The starting design is an antibody Fv modelled against a bacterial NlpC/P60 family protein.

Target sequence: MTAARSGVGGEYKWGSAEFKSWDASGLVAWVYQDQGVQVPRTAPWTVGTRTESPQPGDLVAQDWNPDRNRWEHVGVYVGQGRMVSAVNESTGTREHPVTQTGSDPVYFDILGGQ

Starting design: VH: EVQLQQSGPVLVKPGASVKISCKASGYSFFLAAMHWVRQSNGKSLEWIGRILTSRGTASYKHNFKDKASLTVDKSSSTAYMELHSLTSEDSAVYYCARLFFAYWGQGTTLTVSS VL: QAVVTQESALTTSPGETVTLTCRSSTGASITGNFFNWVQEKPDHLFTGLIAGTTNRAPGVPARFSGSLIGDKAALTITGAQTEDEAIYFCALRYGVLAVFGGGTKLTVL

The two are predicted to dock like this:
Amino acid sequence: MTAARSGVGGEYKWGSAEFKSWDASGLVAWVYQDQGVQVPRTAPWTVGTRTESPQPGDLVAQDWNPDRNRWEHVGVYVGQGRMVSAVNESTGTREHPVTQTGSDPVYFDILGGQ
Amino acid sequence: EVQLQQSGPVLVKPGASVKISCKASGYSFFLAAMHWVRQSNGKSLEWIGRILTSRGTASYKHNFKDKASLTVDKSSSTAYMELHSLTSEDSAVYYCARLFFAYWGQGTTLTVSS
Amino acid sequence: QAVVTQESALTTSPGETVTLTCRSSTGASITGNFFNWVQEKPDHLFTGLIAGTTNRAPGVPARFSGSLIGDKAALTITGAQTEDEAIYFCALRYGVLAVFGGGTKLTVL
């Protein structure tokens, strides 16, 4: 297994109840907690407002699963079509194009009331 | 590696204003707030305030609201603290910090002397 | 406004377990309150140890752990080493604000 990357939120071992979406949501929870906002681990988007005009710092939700009524991947938008997310257990946390981890992204403004 | 590089030491006279810089690298600028802290002659640390790097929104400890002004330049990943109406009691080492105070700049020594 | 209180000094020996405490006037277990621990070594070298009350920062040795014990936040060093001699600050985070304690000087003899 790839060695854990440095940096806050690059380590997903303590968020892994063997479900990858919890690793991704753990990163998101960590990032927003740093900035003064508590988000639910299983549905972090619920405290945000959907936006069609994403800004850096907005939550990105991808891979809608209608059987589970949830998005299966989440991350944080950093502008210019790029996000930071926990990609998978072997890759870890990366800044990458939004299109790399899914299609039809939905964006939520989490920090707007700060 | 996450790094915070601050501007060099400053010697000024009472009544002056100064602007201290903190350049961030090794982690997405937008994923963490930037905090500012000072340490005067003595052991205690004083939290001055923090700025959300993605929004430019600053919050201050009450006694620093008229002393400090926090800004960011998103294009250079640099945070700034301007200190106003300096007196000898503002002489201290000033630090930027981020990611739950995990990472600190090297400090900027400010000396206010007649 | 919250006040954060720490022991002024503690002494331990290499190999022993020592616990530093941090008490907030608003209580350690209040929802939305988080405690961070920061180490200051000589020449103003600051390093974060614990974030969010329990989470070890990257690169911090496993002997450092953060917890809540009763109404206090705690930093435990399991098997203290001579290089752990330092000043340890506790910082309370609540909402967007933070307050530092006065720091605990740890001596390792």
């Amino acid at each position: 297994m790839t060695a854990a990357r440095s940096g806050v939120g690059g380590e997903y071992k303590w968020g892994s109840a063997e479900f990858k979406s919890w690793d991704a949501s753990g990163l998101v929870a960590w990032v927003y907690q740093d900035q003064g906002v508590q988000v639910p681990r299983t549905a972090p988007w619920t405290v945000g407002t959907r936006t069609e005009s994403p800004q850096p710092g907005d939550l990105v939700a991808q891979d809608w699963n209608p059987d589970r009524n949830r998005w299966e991947h989440v991350g944080v938008y950093v502008g210019q079509g790029r996000m930071v997310s926990a990609v998978n257990e072997s890759t870890g946390t990366r800044e990458h194009p939004v299109t790399q981890t899914g299609s039809d992204p939905v964006y939520f403004d989490i920090l707007g009331g700060q | 590696e996450v790094q915070l590089q601050q501007s060099g030491p400053v010697l000024v006279k009472p009544g002056a204003s100064v602007k201290i810089s903190c350049k961030a690298s090794g982690y997405s600028f937008f994923l963490a707030a930037m905090h500012w802290v000072r340490q005067s002659n003595g052991k205690s640390l004083e939290w001055i305030g923090r700025i959300l790097t993605s929004r430019g929104t600053a919050s201050y400890k009450h006694n620093f609201k008229d002393k400090a002004s926090l800004t960011v330049d998103k294009s250079s990943s640099t945070a700034y603290m301007e200190l106003h109406s300096l007196t000898s009691e503002d002489s201290a080492v000033y630090y930027c910090a981020r990611l739950f105070f995990a990472y600190w700049g090297q400090g900027t020594t400010l000396t206010v002397s007649s | 406004q919250a006040v954060v209180t720490q022991e002024s000094a503690l002494t331990t020996s290499p190999g022993e377990t020592v616990t530093l405490t941090c008490r907030s006037s608003t209580g350690a277990s209040i929802t939305g309150n988080f405690f961070n621990w920061v180490q200051e070594k000589p020449d103003h070298l600051f390093t974060g140890l614990i974030a969010g009350t329990t989470n070890r920062a990257p690169g911090v040795p496993a002997r450092f752990s953060g917890s809540l014990i009763g109404d206090k936040a705690a930093l435990t060093i399991t098997g203290a080493q001579t290089e752990d001699e330092a000043i340890y600050f506790c910082a309370l985070r609540y909402g967007v604000l933070a307050v530092f304690g006065g720091g605990t000087k740890l001596t390792v003899l």

Numbering runs sequentially along each chain rather than by an antibody scheme, and binder residues carry the label VH or VL. All structures and binding changes here come from a computational model judging predicted interfaces, not from measurement.

The Fv sits on a target helix that includes W30, Q33, D34 and Q35. VH F100 lies against target W30, Q33 and D34, and the backbones of VH F100 and VH A33 hydrogen-bond to D34. VH L31 rests on target V31, V76, V78 and V84. To one side, VH F30 and VH S54 meet target P56, while VH R55 reaches target D58 and D109. VL F34, VL N55 and VL R93 add further contacts with the helix. Each trial modifies the incumbent, the best design so far, and is compared with it.

Problem. Does VH R55→S/VH L99→R make the Fv a weaker binder of the target?

Solution. Yes, far weaker by prediction. VH R55, in CDR-H2, forms salt bridges with target D58 and D109 and a hydrogen bond to the backbone of target P56. Serine has neither its charge nor its reach. VH L99, in CDR-H3, only grazes target D34, and arginine brings a long, charged side chain there. The variant has no reliable placement, and either substitution could be responsible.

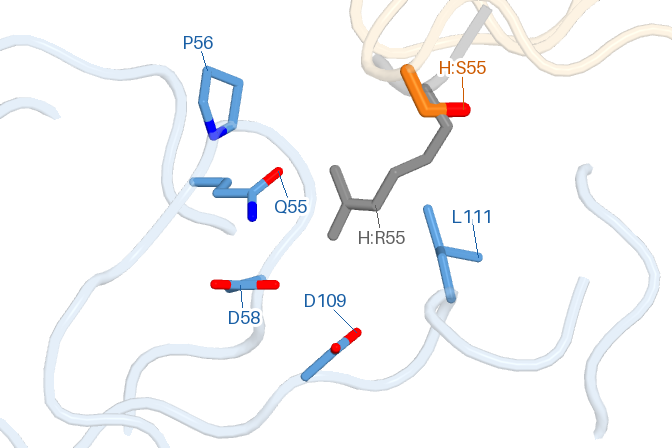
VH R55→S is laid onto the earlier pose near target P56, D58 and D109, with the old side chain gray, the new one orange and target residues blue. These views use one predicted model apiece and draw its polar contacts as dashes; only those that persist from model to model count as bonds in the text.

Problem. A colleague thinks the VH Y103→L variant binds more poorly than the incumbent. Is that true?

Solution. Yes, the prediction sides with the colleague. VH Y103, in CDR-H3, has no consistent contact with the target, and the leucine variant cannot be placed with confidence. Contacts do not explain the loss, though the aromatic ring may support the loop's shape.

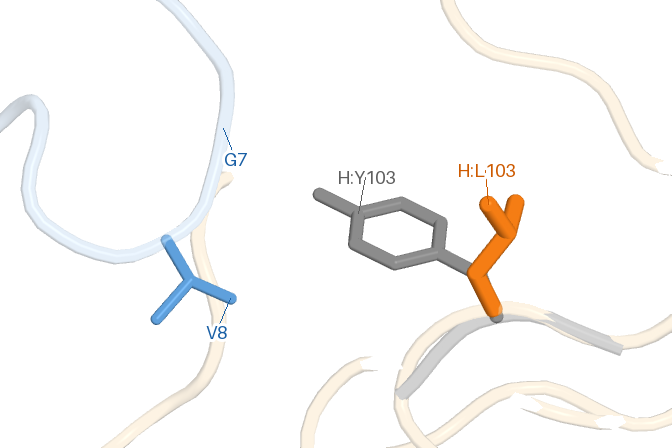
VH Y103→L is laid onto the earlier pose near target G7 and V8.

Problem. Would VH Y27→N disrupt binding to the target?

Solution. Yes, modelled binding is badly disrupted. VH Y27 makes no lasting target contact, yet with asparagine no dependable pose emerges. An aromatic residue here commonly braces CDR-H1, so a small polar replacement may unsettle the loop that presents VH L31 and VH A33.

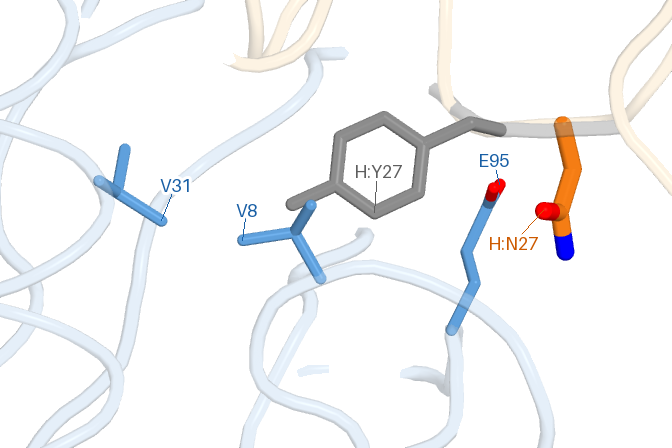
VH Y27→N is laid onto the earlier pose with target V8, V31 and E95.

Problem. Should VH A32→R/VL R93→N go into an affinity-maturation round?

Solution. No, the pair is expected to undermine binding severely. VH A32 lightly touches target D34 and Q35, and VL R93, in CDR-L3, hydrogen-bonds to the backbone of D34. The variant finds no convincing pose. Arginine may be too large for the alanine's place, or asparagine too short to reach the target backbone, and this trial cannot say which.

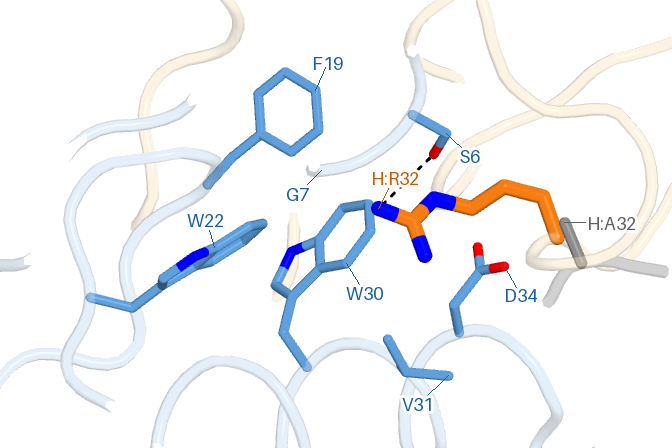
VH A32→R is shown with target W30, V31 and D34.

Problem. Does VH A33→N/VL P58→L weaken the Fv's hold on the target?

Solution. Yes, the computed hold is much weaker. VH A33 bonds to target D34 through its backbone, which puts its methyl group close to the helix, where asparagine might crowd the fit. VL P58, in CDR-L2, has no regular target contact, although replacing a proline can loosen a turn. With the variant's position uncertain, neither explanation is singled out.

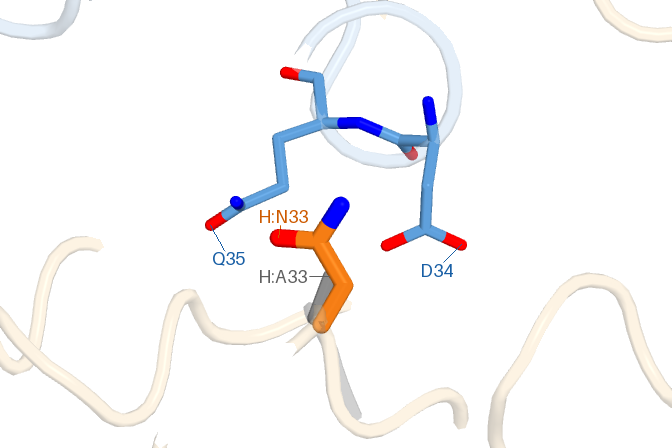
VH A33→N is laid onto the earlier pose beside target D34 and Q35.

Problem. Is my colleague correct that VH L52→F binds more poorly than the incumbent?

Solution. Yes, much more poorly, according to the model. VH L52, in CDR-H2, nestles against target Q35 and Q114, and with phenylalanine no trustworthy pose is found. Both side chains are hydrophobic, so the likely difficulty is shape: a broad, rigid ring may not fit where leucine does.

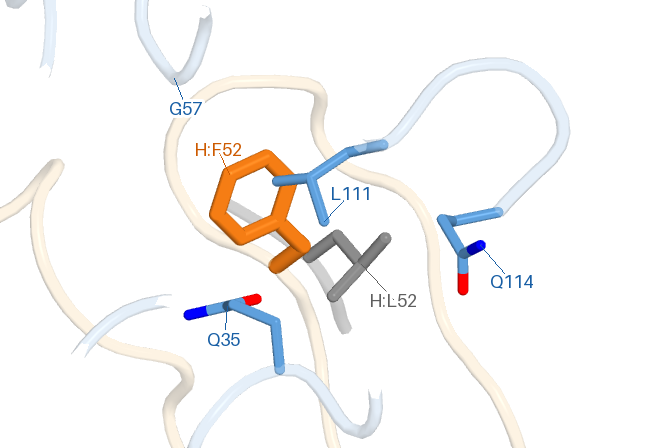
VH L52→F is shown among target Q35, G57, L111 and Q114.

Problem. Would VH Y27→N/VH R55→L disrupt binding?

Solution. Yes, the predicted disruption is severe, and the complex has no settled arrangement. Leucine cannot reproduce the bonds of VH R55 to target P56, D58 and D109. But VH Y27→N is already very damaging alone, so we learn little about the leucine's own cost.

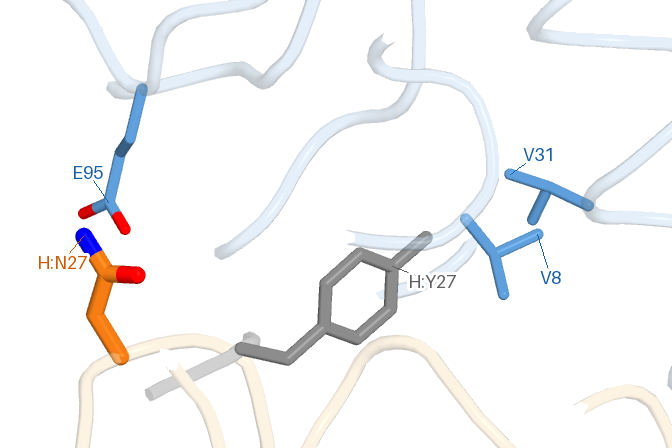
VH Y27→N is laid onto the earlier pose alongside target V8, V31 and E95.

Problem. Does VH L52→E belong in an affinity-maturation round?

Solution. No, it sharply reduces predicted binding. The leucine's packing against target Q35 and Q114 gives way to an uncertain pose. Glutamate may pay a price for shedding water at a spot that suits a nonpolar group. Together with the phenylalanine result, this suggests that both shape and polarity matter here.

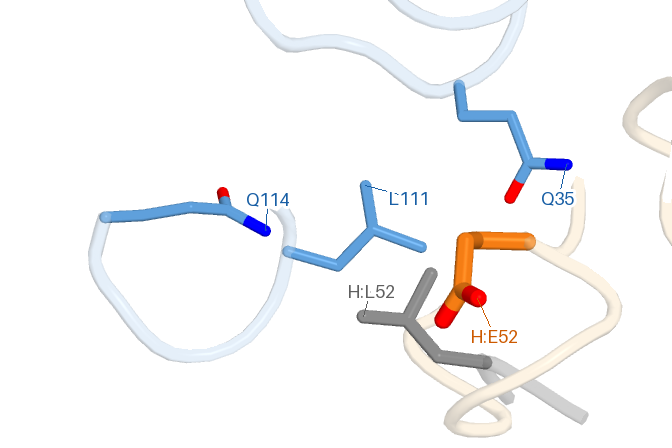
VH L52→E is shown with target Q35, L111 and Q114.

Problem. Does VH F100→Y/VL F34→V make the Fv a weaker binder?

Solution. No, it is predicted to be a stronger one, and it becomes the incumbent. VH Y100 keeps the phenylalanine's packing on target W30, Q33 and D34 and its backbone bond to D34. It adds hydrogen bonds to target Q33 and to the backbones of W30 and D34. In CDR-L1, VL V34 still touches target Q33 but gives up the contact with Q38. The tyrosine's polar bonding is a plausible source of the gain, though the smaller valine may also help by making room.

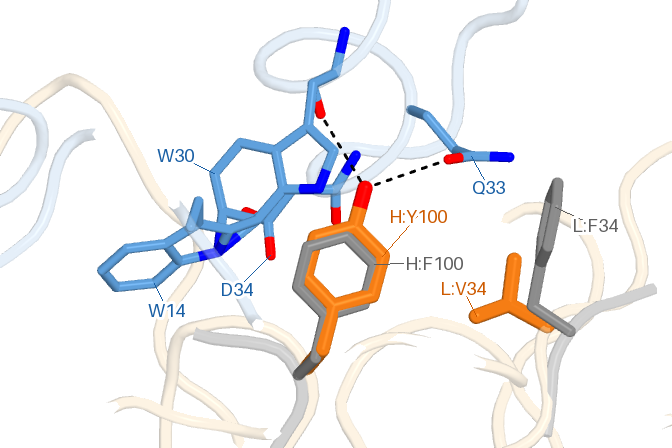
VH F100→Y/VL F34→V is shown with target W30, Q33 and D34, the old binder laid onto the new pose.

Problem. My colleague expects VH Y27→K/VH R55→N to bind more poorly than the incumbent. Would you agree?

Solution. Yes, computed binding is far poorer. In this incumbent, VH Y27 rests on target S6, and VH R55 lies against target L111 while keeping its polar bonds. Lysine removes the ring, asparagine removes the charge and reach, and no credible pose remains. Either loss could account for the result.

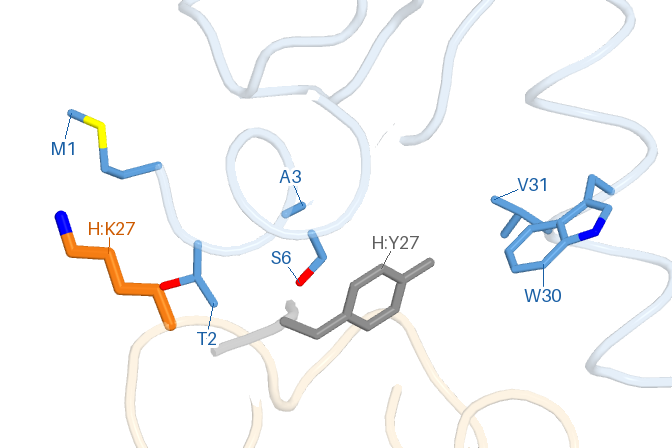
VH Y27→K is laid onto the earlier pose near target A3, S6 and W30.

Problem. Would VH Y103→K/VL R56→N disrupt binding to the target?

Solution. Yes, heavily, in the prediction. VH Y103 only brushes target W14, and VL R56, in CDR-L2, skims target G15 and E18. Such faint contacts hardly explain why the variant cannot be placed reliably. Losing the ring at VH 103 may matter, as it seems to with leucine, but the VL substitution could contribute too.

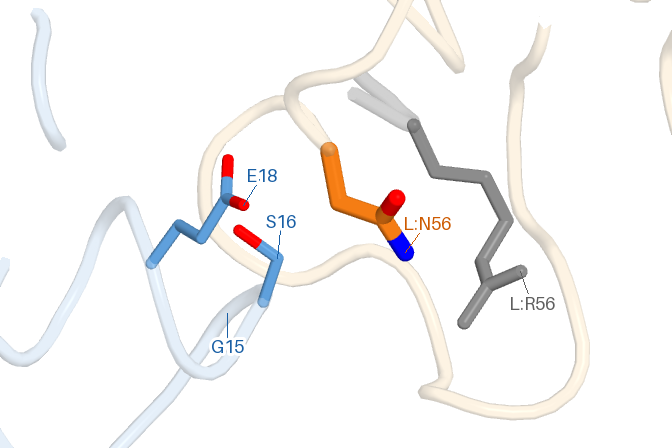
VL R56→N is shown beside target G15, S16 and E18.

Problem. Should VH G26→N/VH S54→K go forward into affinity maturation?

Solution. No, modelled binding falls steeply, and the pose is left unresolved. VH G26 grazes target S6, while VH S54 sits in light contact with target Q35, P56, G57 and L111. Lysine may be too long for that enclosed spot, and replacing glycine may strain CDR-H1. The pairing leaves both possibilities open.

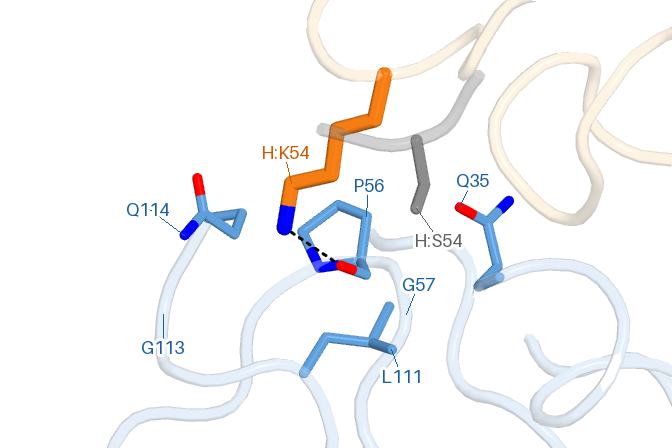
VH S54→K is shown among target Q35, P56, G57 and L111.

Problem. Does VH L52→I/VH L99→F weaken binding?

Solution. No, predicted binding is about the same, and the incumbent stays. VH I52 keeps the leucine's contacts with target Q35 and Q114 but drops one with L111. VH F99 lies on target W14 and W30, as VH L99 does in the incumbent. The pose shifts, and VH L31 loses target V78. Isoleucine, being close to leucine in size and chemistry, appears tolerable at VH 52.

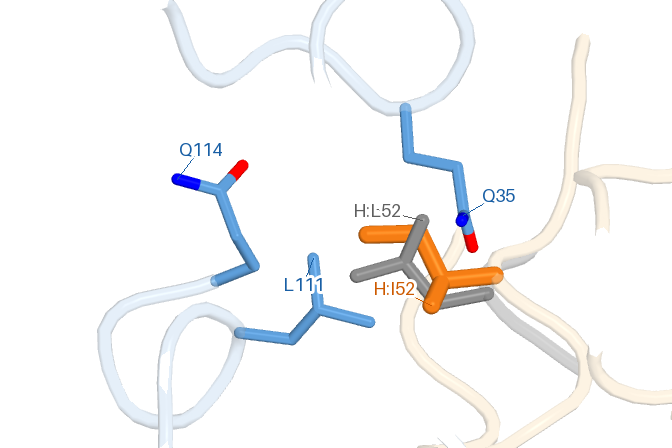
VH L52→I is shown with target Q35, L111 and Q114.

Problem. Is it true, as my colleague suspects, that VH L99→F/VH Y103→F binds more poorly than the incumbent?

Solution. No, the two are computed to be comparable, so neither substitution is kept. VH F99 again preserves the packing on target W14 and W30, and VH L31 again loses target V78. VH F103 gives up the tyrosine's slight touch on target W14. Set beside leucine and lysine, this suggests that the ring at VH 103 matters more than the hydroxyl.

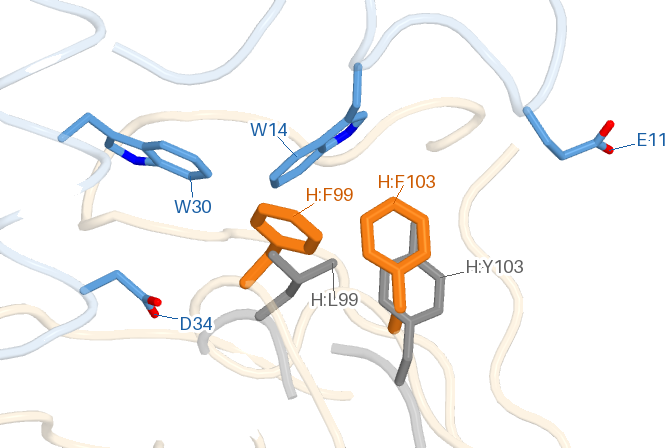
VH L99→F/VH Y103→F is shown with target W14, W30 and D34.

Problem. Would VH L99→I disrupt binding?

Solution. No, it enhances predicted binding and gives a new incumbent. Leucine lies against target W14 and W30, whereas isoleucine lies against F19 and W30. The two have the same size, but isoleucine branches closer to the backbone, which may suit this aromatic patch better. Here the gain belongs to a single substitution.

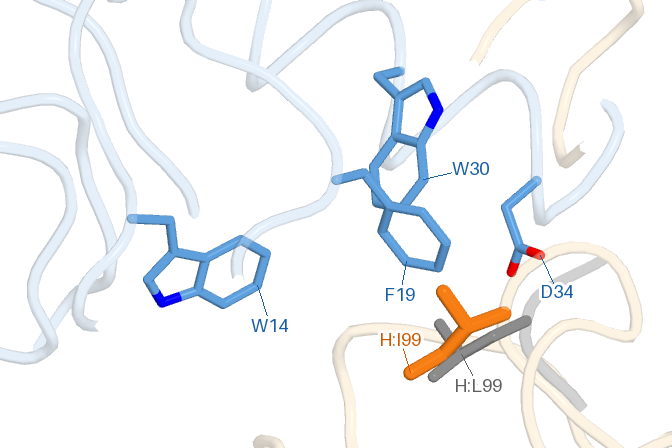
VH L99→I is shown with target W14, F19 and W30.

Problem. Should VH F30→T/VL R93→Q go into an affinity-maturation round?

Solution. Yes, the pair is expected to boost binding, and this variant takes over as incumbent. VH T30 keeps the contact with target P56 using a much smaller side chain. VL Q93 keeps the hydrogen bond to the backbone of target D34, but forfeits the salt bridge that arginine has with D34 at this stage.

The pose shifts, and VH L31 loses target V78. In exchange, VH S28 hydrogen-bonds to target E95, VH R50 bonds to the backbone of target Q35, and VH S54 settles onto target P56. The benefit may come from this reseating, but neither substitution can be credited alone.

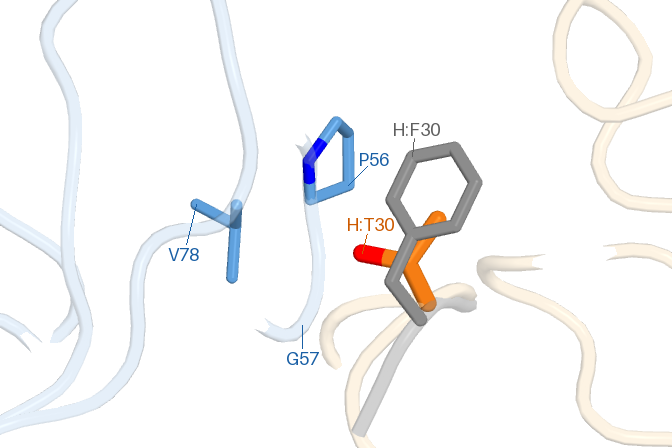
VH F30→T is shown with target P56, G57 and V78.

Problem. Does VH S54→W make the Fv a weaker binder of the target?

Solution. Yes, much weaker in the model, so the incumbent stands. Serine sits against target P56, while tryptophan lies on target Q35 and L111 instead, and the pose moves. VH T30 loses target P56, VH R50 loses its bond to the Q35 backbone, and VH Y100 loses its bond to target Q33. The bulky ring seems to lever the Fv out of its seat, which agrees with the result for the pair containing lysine here.

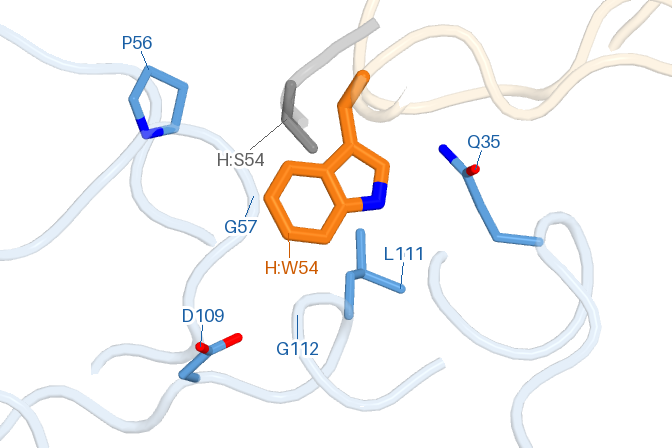
VH S54→W is shown among target Q35, P56, G57 and L111.

The best design overall carries VH F30→T/VH L99→I/VH F100→Y/VL F34→V/VL R93→Q. It is predicted to bind far better than the starting design, with a confidently modelled interface.

Final design: VH: EVQLQQSGPVLVKPGASVKISCKASGYSFTLAAMHWVRQSNGKSLEWIGRILTSRGTASYKHNFKDKASLTVDKSSSTAYMELHSLTSEDSAVYYCARIYFAYWGQGTTLTVSS VL: QAVVTQESALTTSPGETVTLTCRSSTGASITGNVFNWVQEKPDHLFTGLIAGTTNRAPGVPARFSGSLIGDKAALTITGAQTEDEAIYFCALQYGVLAVFGGGTKLTVL

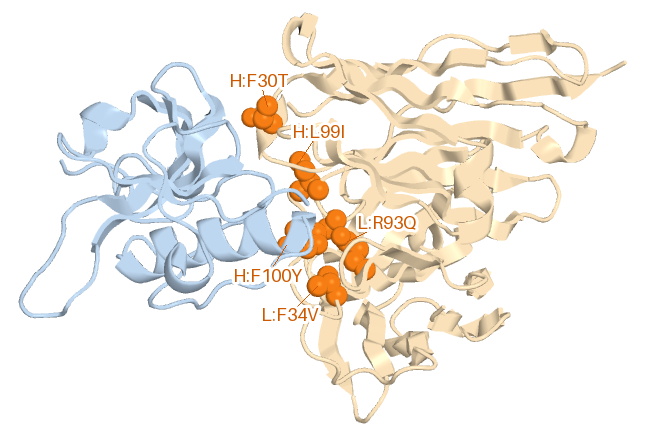
The whole final complex is shown with the target pale blue, the binder pale orange and side chains that differ from the start as orange spheres.

What does this target want from a binder? The predictions favor a close fit to its helix around W30, Q33, D34 and Q35. Tyrosine at VH 100 supplies both packing and hydrogen bonds there, supported by the backbones of VH L31 and VH A33 and by VH R50, VL V34 and VL Q93. Aliphatic side chains suit the neighboring surfaces: leucine at VH 31 on the target's valines, leucine or perhaps isoleucine at VH 52, and isoleucine at VH 99. Beside target P56 they favor compact residues, serine at VH 54 and, on the evidence of a paired substitution, threonine at VH 30. Arginine at VH 55 complements target D58 and D109 and looks worth keeping, although it is never replaced on its own.

The predictions disfavor bulk at VH 54, a ring or a negative charge at VH 52, and probably larger side chains at VH 32 and VH 33. They also disfavor removing the aromatic rings at VH 27 and VH 103, which have little contact with the target but may hold the binding loops in shape.